# Fitting a nanobody to a helical Cx9C domain

How do you grip a surface that mixes oil with charge? Our target, the IMS import disulfide relay-system CHCH-CHCH-like Cx9C domain-containing protein from Smittium culicis, offers a mostly helical site where leucines, isoleucines and tyrosines lie among acids, bases and amides. A binder must cover the hydrophobic groups without stranding the polar ones.

The target sequence: MESILDEVSLNCANQIQDFYQCVETNQTDWKLKCSDLETALSKCSEKYSKKLLLARSKCQTFVNNYETCIKSNQSEPQVCINQLKDLYNCTNDALESDSKKQ

Our starting nanobody: QVQLVESGGGLVQAGGSLRLSCAASGRTFSLNVMGWFRQAPGKEREFVAAISRSGRSAYYADSVKGRFTISRDNAKNTVYLQMNSLKPEDTAVYYCAAIPALGVLDPGLYSSGYWGQGTQVTVSS

Co-folded model of the target and the binder:
């Protein structure tokens, strides 16, 4: 009943947090230093990987809008809450594989 | 600025109970899956529990299943961890975390995730 984002977040919470802490700490070389953690996250979420890639493609404009806002407002990320809400909505809609929304 | 503030830690005898609270400031609480993590001295931080945005589904580390319960109150922007049957190995600093699930779509989104400062839980035998 929970959305795919909630399911991934619940089941992969540890992998998500470990990976993004590693990326934050190693921003210039995370691809090398965090590869084991990236693999663990990918494996944990692998049954959704095709849907996640499709959602990224469908929602790329919203991803870009949110990233741009965050980069411009790093000390005040809450000013970007509307961009975050738009990205969440796009992503949830894209991930609902059987959304014959009635 | 979004901040998470944990409270409710302390010293308790083995077998006892504690209830941790995590109050969120800011406007994004209901948009996040919320979690609890802990870190004992000299050890890596470990996952304890997570709860869905709606509060209807929870996931627990095997080491705490049946003893800990996570819950949330979206009207109060607060998440809770009820800890029962505490053991000395539960001794740690406990952190509340906003879990950045959208970061799996793009690493740049991880900056929306964040941690509180932690609250110490000490379980004596």
């Amino acid at each position: 009943m929970e959305s795919i984002l909630d399911e991934v977040s619940l089941n992969c919470a540890n992998q998500i947090q470990d990976f993004y802490q590693c990326v934050e700490t190693n921003q210039t070389d995370w691809k090398l230093k965090c590869s084991d953690l990236e693999t663990a996250l990918s494996k944990c979420s692998e049954k959704y990987s095709k849907k996640l890639l499709l959602a990224r493609s469908k929602c790329q404009t919203f991803v870009n809008n949110y990233e741009t806002c965050i980069k411009s407002n790093q000390s005040e990320p809450q000013v970007c809450i509307n961009q975050l809400k738009d990205l969440y909505n796009c992503t949830n809609d894209a991930l609902e594989s059987d959304s014959k929304k009635q | 600025q979004v901040q998470l503030v944990e409270s409710g830690g302390g010293l308790v005898q083995a077998g006892g109970s504690l209830r941790l609270s995590c109050a969120a400031s800011g406007r994004t609480f209901s948009l996040n899956v919320m979690g609890w993590f802990r870190q004992a001295p000299g050890k890596e931080r470990e996952f304890v529990a997570a709860i869905s945005r709606s509060g209807r589904s929870a996931y627990y580390a095997d080491s705490v299943k049946g003893r800990f319960t996570i819950s949330r109150d979206n009207a109060k922007n607060t998440v809770y961890l009820q800890m029962n049957s505490l053991k000395p190995e539960d001794t740690a600093v406990y952190y509340c975390a906003a879990i950045p699930a959208l970061g799996v779509l793009d690493p740049g989104l991880y900056s929306s995730g964040y941690w509180g400062q932690g609250t110490q839980v000490t379980v004596s035998s």

Every structure and every effect on binding here is a computational prediction, with no measurement behind it. Numbering runs sequentially along each chain, without an antibody scheme. All mutations are in the binder, and each mutant is built from and compared with the best design so far, the incumbent.

## Ser112 to Asp

In this binder, Ser112 to Asp is not predicted to alter binding. The serine, in CDR3, rests against target Tyr66, while aspartate finds no steady partner. Binder Arg53 also loses its hydrogen bond to target Ser3. Apparently neither contact is worth much here, and we keep the starting design.

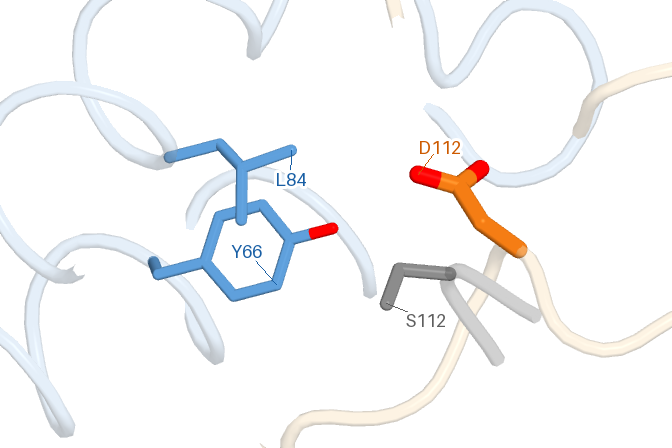
Ser112 to Asp near target Tyr66 and Leu84, with the old side chain gray, the new one orange and target residues blue. Here and below, any dashes link polar atoms that lie close in one sampled model; only those that persist from model to model count as bonds in the text.

## Val33 to Phe and Leu105 to Val

Val33 to Phe with Leu105 to Val: predicted binding down against the incumbent. Originally, Val33 in CDR1 touches target Asp6 and Ser9, while Leu105 in CDR3 lies against target Leu52, Arg56 and Thr91. The mutant cannot be placed reliably on the target, so we cannot tell which change does the harm.

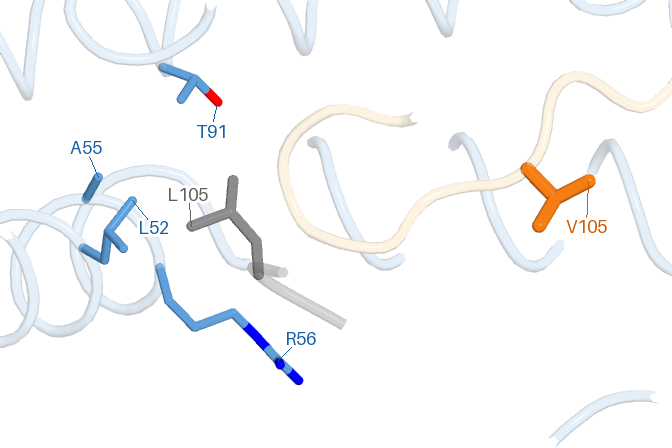
Leu105 to Val near target Leu52, Ala55, Arg56 and Thr91, with the mutant laid onto the earlier design's pose.

## Leu109 to Trp

Versus the incumbent, the Leu109 to Trp mutant is probably the weaker binder. This CDR3 leucine nestles against target Tyr66 and Leu87. An indole may be too bulky for that space, although with no trustworthy pose for the mutant, that remains a guess.

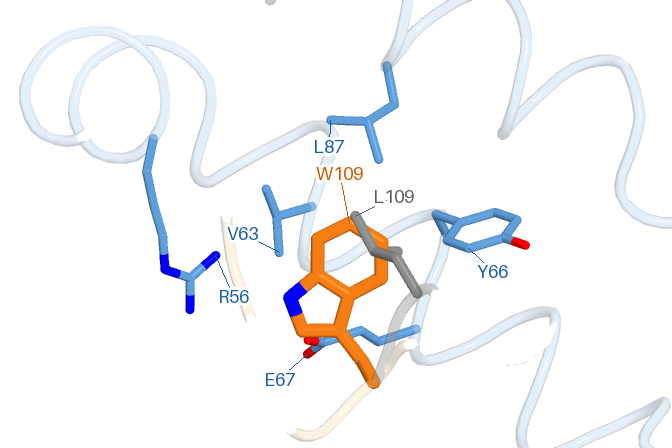
Leu109 to Trp near target Arg56, Val63, Tyr66, Glu67 and Leu87.

## Val104 to Leu

In this binder, Val104 to Leu boosts predicted binding. Valine, in CDR3, touches target Ile16 and Leu52. Leucine keeps both and reaches target Val8 and Leu41 as well, though the backbone hydrogen bond to target Tyr20 disappears. The longer side chain seems to fill a hydrophobic pocket more completely. This mutant becomes the incumbent.

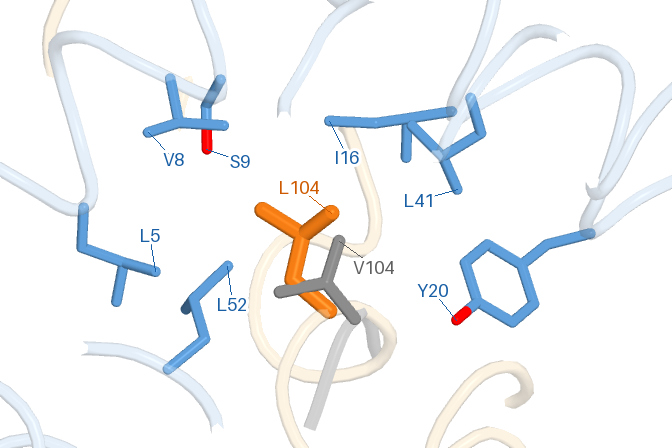
Val104 to Leu among target Leu5, Val8, Ser9, Ile16, Tyr20, Leu41 and Leu52.

## Leu105 to Val

Leu105 to Val, now on its own: predicted binding down against the incumbent. Valine still touches target Arg56 and Thr91, but the backbone hydrogen bond to that arginine goes. Binder Pro107, Leu109 and Tyr110 also lose contact with target Trp30, Leu87 and Glu24, respectively. Branching so near the backbone may unsettle this whole stretch of loop.

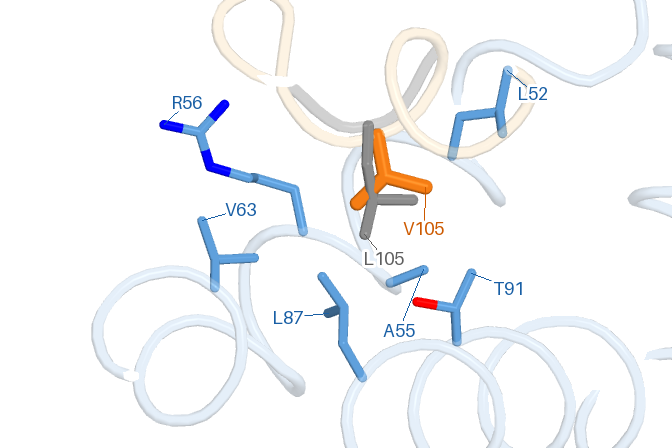
Leu105 to Val near target Leu52, Ala55, Arg56, Val63, Leu87 and Thr91.

## Arg53 to Phe and Tyr59 to Val

Versus the incumbent, the mutant with Arg53 to Phe and Tyr59 to Val is probably a far weaker binder. Both positions are in CDR2. Phenylalanine keeps a backbone hydrogen bond to target Asp6, but gives up the salt bridge to it and the packing against target Tyr88. Valine keeps target Leu10 but loses Asn11. We might suspect the missing charge, though this pair cannot separate the causes.

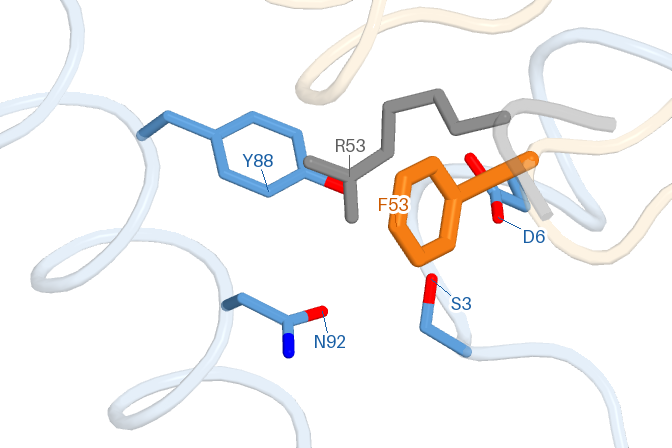
Arg53 to Phe near target Ser3, Asp6, Tyr88 and Asn92.

## Leu31 to Asp

In this binder, Leu31 to Asp sharply reduces predicted binding. The CDR1 leucine lies against target Leu84 and Lys85, and its backbone hydrogen-bonds to target Tyr88. With aspartate, no dependable pose emerges. Despite the nearby lysine, this spot probably needs hydrophobic cover, and a carboxylate is costly to strip of water.

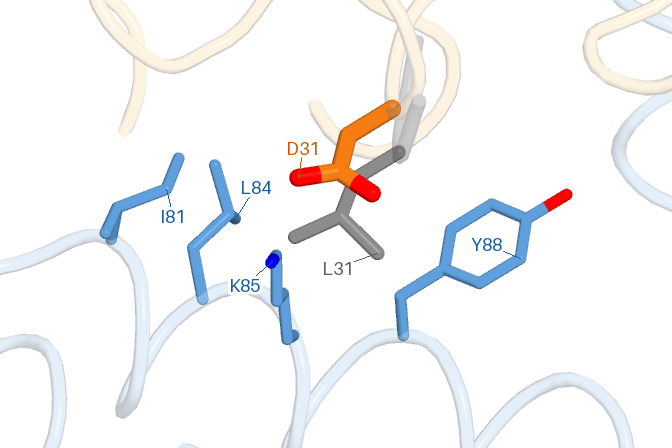
Leu31 to Asp near target Ile81, Leu84, Lys85 and Tyr88.

## Leu104 to Phe

Leu104 to Phe: predicted binding down against the incumbent. The ring keeps leucine's partners and adds target Ser45, along with a backbone hydrogen bond to target Arg56. But binder Leu102 leaves target Thr91, and binder Pro107 leaves target Trp30. Perhaps the pocket that valine underfills takes phenylalanine only by displacing the surrounding loop.

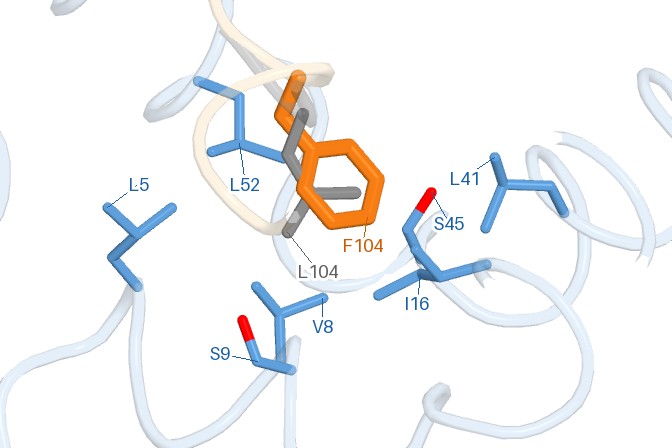
Leu104 to Phe among target Leu5, Val8, Ser9, Ile16, Leu41, Ser45 and Leu52.

## Asn32 to Ser and Pro100 to Trp

Versus the incumbent, the mutant with Asn32 to Ser and Pro100 to Trp is probably the weaker binder. Neither residue at CDR1 position 32 holds a steady contact. In CDR3, proline sits against target Ile16, Gln17 and Tyr20, whereas tryptophan meets target Leu84 instead, and binder Leu104 also loses target Ile16. That rearrangement is a plausible cause, but neither mutation is tested alone.

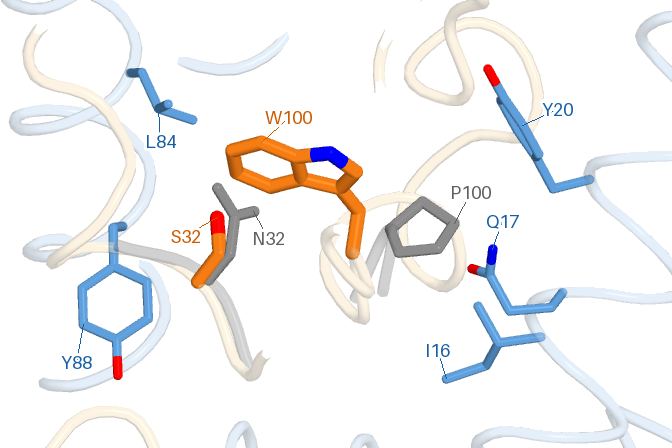
Pro100 to Trp and Asn32 to Ser near target Ile16, Gln17, Tyr20, Leu84 and Tyr88.

## Val33 to Ile and Leu102 to Ala

In this binder, Val33 to Ile with Leu102 to Ala reduces predicted binding. Isoleucine keeps valine's partners, target Asp6 and Ser9. In CDR3, leucine spans target Leu87, Tyr88 and Thr91, while alanine retains only the tyrosine, adding a backbone hydrogen bond to it. Lost hydrophobic coverage could explain the drop, though we cannot rule out the isoleucine.

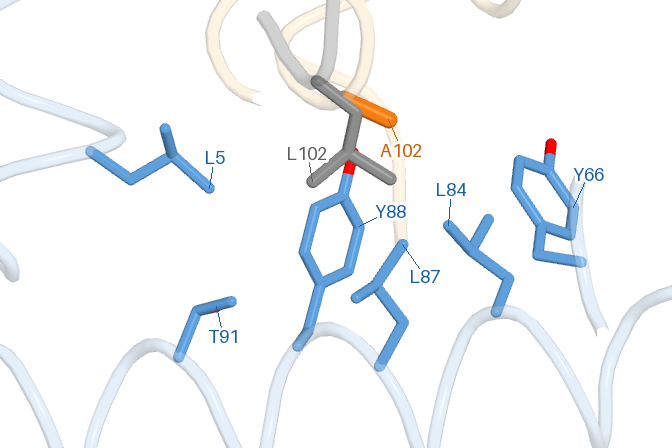
Leu102 to Ala near target Leu5, Tyr66, Leu84, Leu87, Tyr88 and Thr91.

## Gly103 to Val

Gly103 to Val: predicted binding up against the incumbent. The CDR3 glycine has no steady partner, whereas valine meets the ring of target Phe19, probably covering unused hydrophobic surface. Elsewhere, binder Asn32 gains a hydrogen bond to target Tyr88, and binder Arg53 trades packing against that tyrosine for a hydrogen bond to target Asn92. We carry Val103 forward.

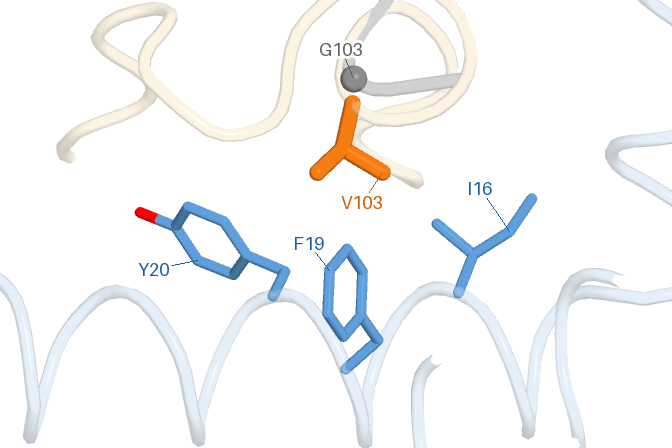
Gly103 to Val near target Ile16, Phe19 and Tyr20.

## Ser111 to Glu and Ser112 to Leu

Versus the incumbent, the mutant with Ser111 to Glu and Ser112 to Leu is probably the stronger binder. Glutamate keeps the contacts with target Tyr20 and adds packing and a hydrogen bond to target Tyr88. Serine 112 only grazes target Tyr20, but leucine settles against target Pro77, Gln78, Ile81 and Leu84, its backbone hydrogen-bonding to target Tyr66. Either CDR3 change could be responsible, and both join the incumbent.

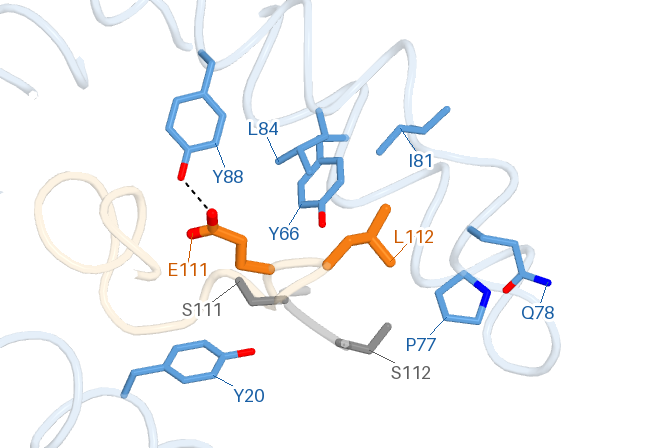
Ser112 to Leu and Ser111 to Glu near target Tyr20, Tyr66, Pro77, Gln78, Ile81, Leu84 and Tyr88, with the old binder laid onto the new pose.

## Arg56 to Asn

In this binder, Arg56 to Asn leaves predicted binding about the same. This is the binder's own Arg56, in CDR2. Arginine and asparagine alike only brush target Glu2, so the charge seems to contribute little. The incumbent stays.

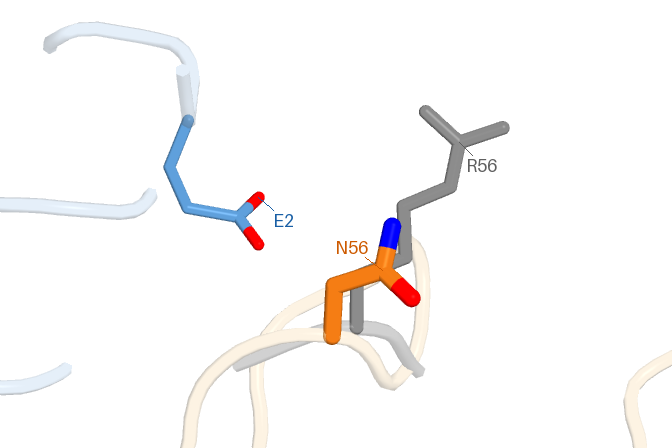
Binder Arg56 to Asn near target Glu2.

## Tyr114 to Gln

Tyr114 to Gln: predicted binding flat against the incumbent. The CDR3 tyrosine has no lasting contact, while glutamine's backbone hydrogen-bonds to target Tyr20, and binder Trp115 gains a hydrogen bond to target Gln21. Meanwhile, packing against target Ala55, Ile70 and Ile81 loosens. Gains and losses may cancel, and we keep the tyrosine.

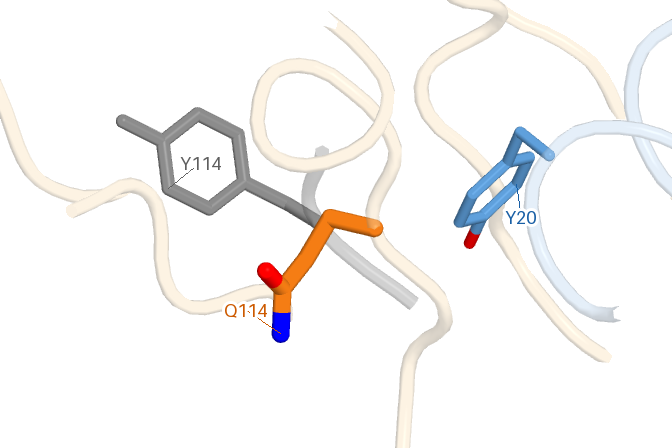
Tyr114 to Gln near target Tyr20, with the old binder laid onto the new pose.

## Arg27 to Thr

Versus the incumbent, the Arg27 to Thr mutant is probably an equally good binder. The CDR1 arginine skims target Ile81 and Asn82, while threonine hydrogen-bonds to target Lys85. Such a bond may do little more than replace one to water. We retain the arginine.

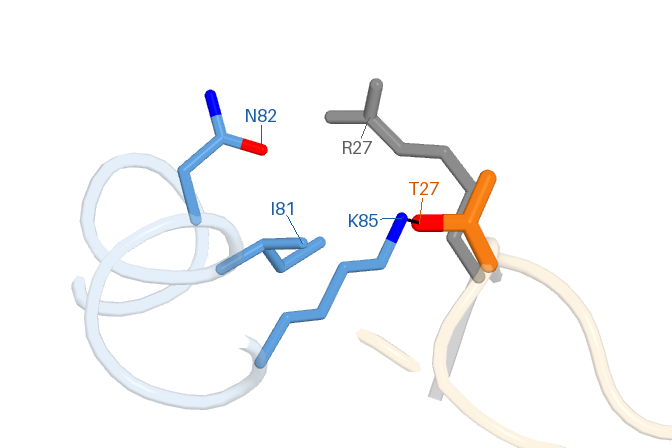
Arg27 to Thr near target Ile81, Asn82 and Lys85.

## Ser30 to Glu and Tyr114 to Gln

In this binder, Ser30 to Glu with Tyr114 to Gln makes no clear difference to predicted binding. The CDR1 serine has no steady partner, and glutamate comes only fleetingly to target Lys85, apparently too loosely for a useful salt bridge. Glutamine repeats its backbone hydrogen bond to target Tyr20. Neither mutation is kept.

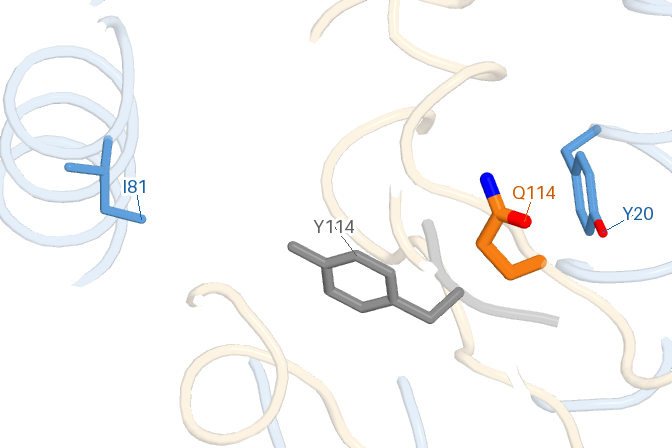
Tyr114 to Gln near target Tyr20 and Ile81.

## Glu111 to Gly

Glu111 to Gly: predicted binding flat against the incumbent. Glycine gives up the side-chain contacts with target Tyr20 and Tyr88, but keeps the backbone hydrogen bond to Tyr20 and adds another to target Tyr66. Glutamate stays, yet it looks dispensable, which suggests that Leu112 supplies most of the gain from their joint introduction.

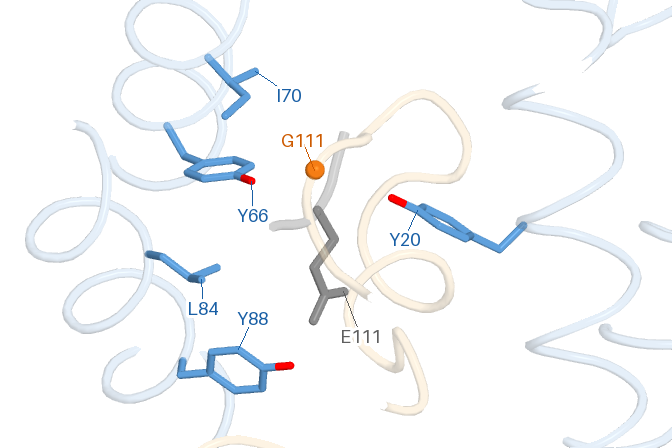
Glu111 to Gly near target Tyr20, Tyr66, Ile70, Leu84 and Tyr88.

## Arg53 to Asn

Versus the incumbent, the Arg53 to Asn mutant is probably a far weaker binder. Arginine forms a salt bridge with target Asp6 and hydrogen bonds to target Ser3 and Asn92. Asparagine retains only the backbone hydrogen bond to Asp6. With no other mutation present, we can infer that this site needs arginine's reach, charge or both, which also fits the earlier phenylalanine mutant.

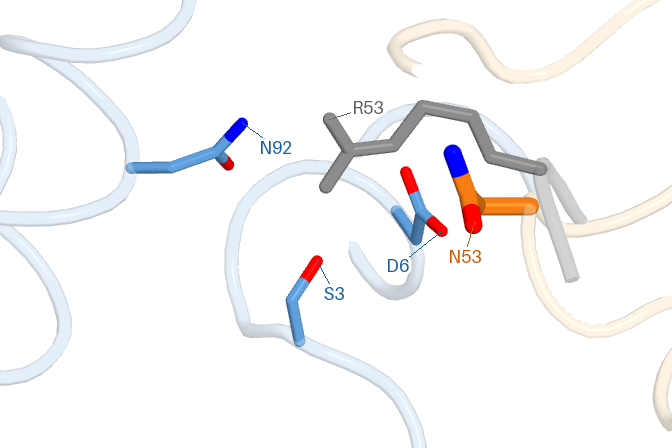
Arg53 to Asn near target Ser3, Asp6 and Asn92.

## What this target wants

The best design carries Gly103 to Val, Val104 to Leu, Ser111 to Glu and Ser112 to Leu. It is predicted to bind far better than the starting nanobody, with a confidently modelled interface.

Its sequence: QVQLVESGGGLVQAGGSLRLSCAASGRTFSLNVMGWFRQAPGKEREFVAAISRSGRSAYYADSVKGRFTISRDNAKNTVYLQMNSLKPEDTAVYYCAAIPALVLLDPGLYELGYWGQGTQVTVSS

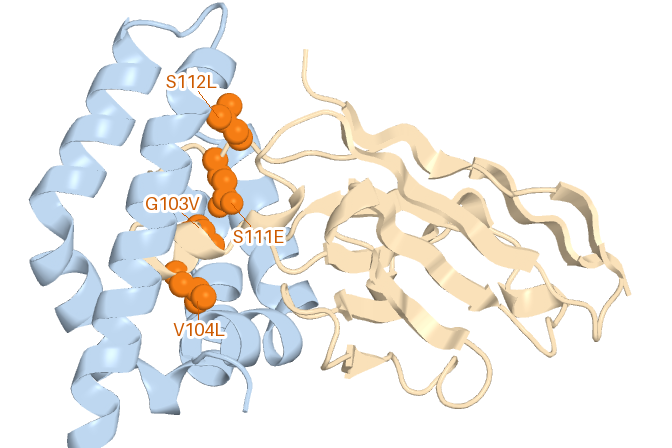
The final complex, with the target pale blue, the binder pale orange and side chains that differ from the start as orange spheres.

The predictions favor a CDR3 with aliphatic side chains sized to their sites: valine at 103 against target Phe19, leucine at 104 in the pocket of target Val8, Ile16, Leu41 and Leu52, and probably leucine at 112 against target Pro77, Ile81 and Leu84. They favor keeping binder Leu105 and Leu109 and, less certainly, Pro100 and Leu102.

Outside CDR3, they favor leucine at 31 against target Leu84 and arginine at 53 paired with target Asp6. Binder positions 27, 30, 56, 111 and 114 tolerate the changes tried, and new hydrogen bonds there bring no clear predicted benefit.

Finally, the predictions argue against aspartate at 31, a short neutral side chain at 53, valine at 105, and bulky aromatics at 104 or 109. What they reward is hydrophobic coverage that fits without crowding, alongside a well-placed positive charge facing target Asp6.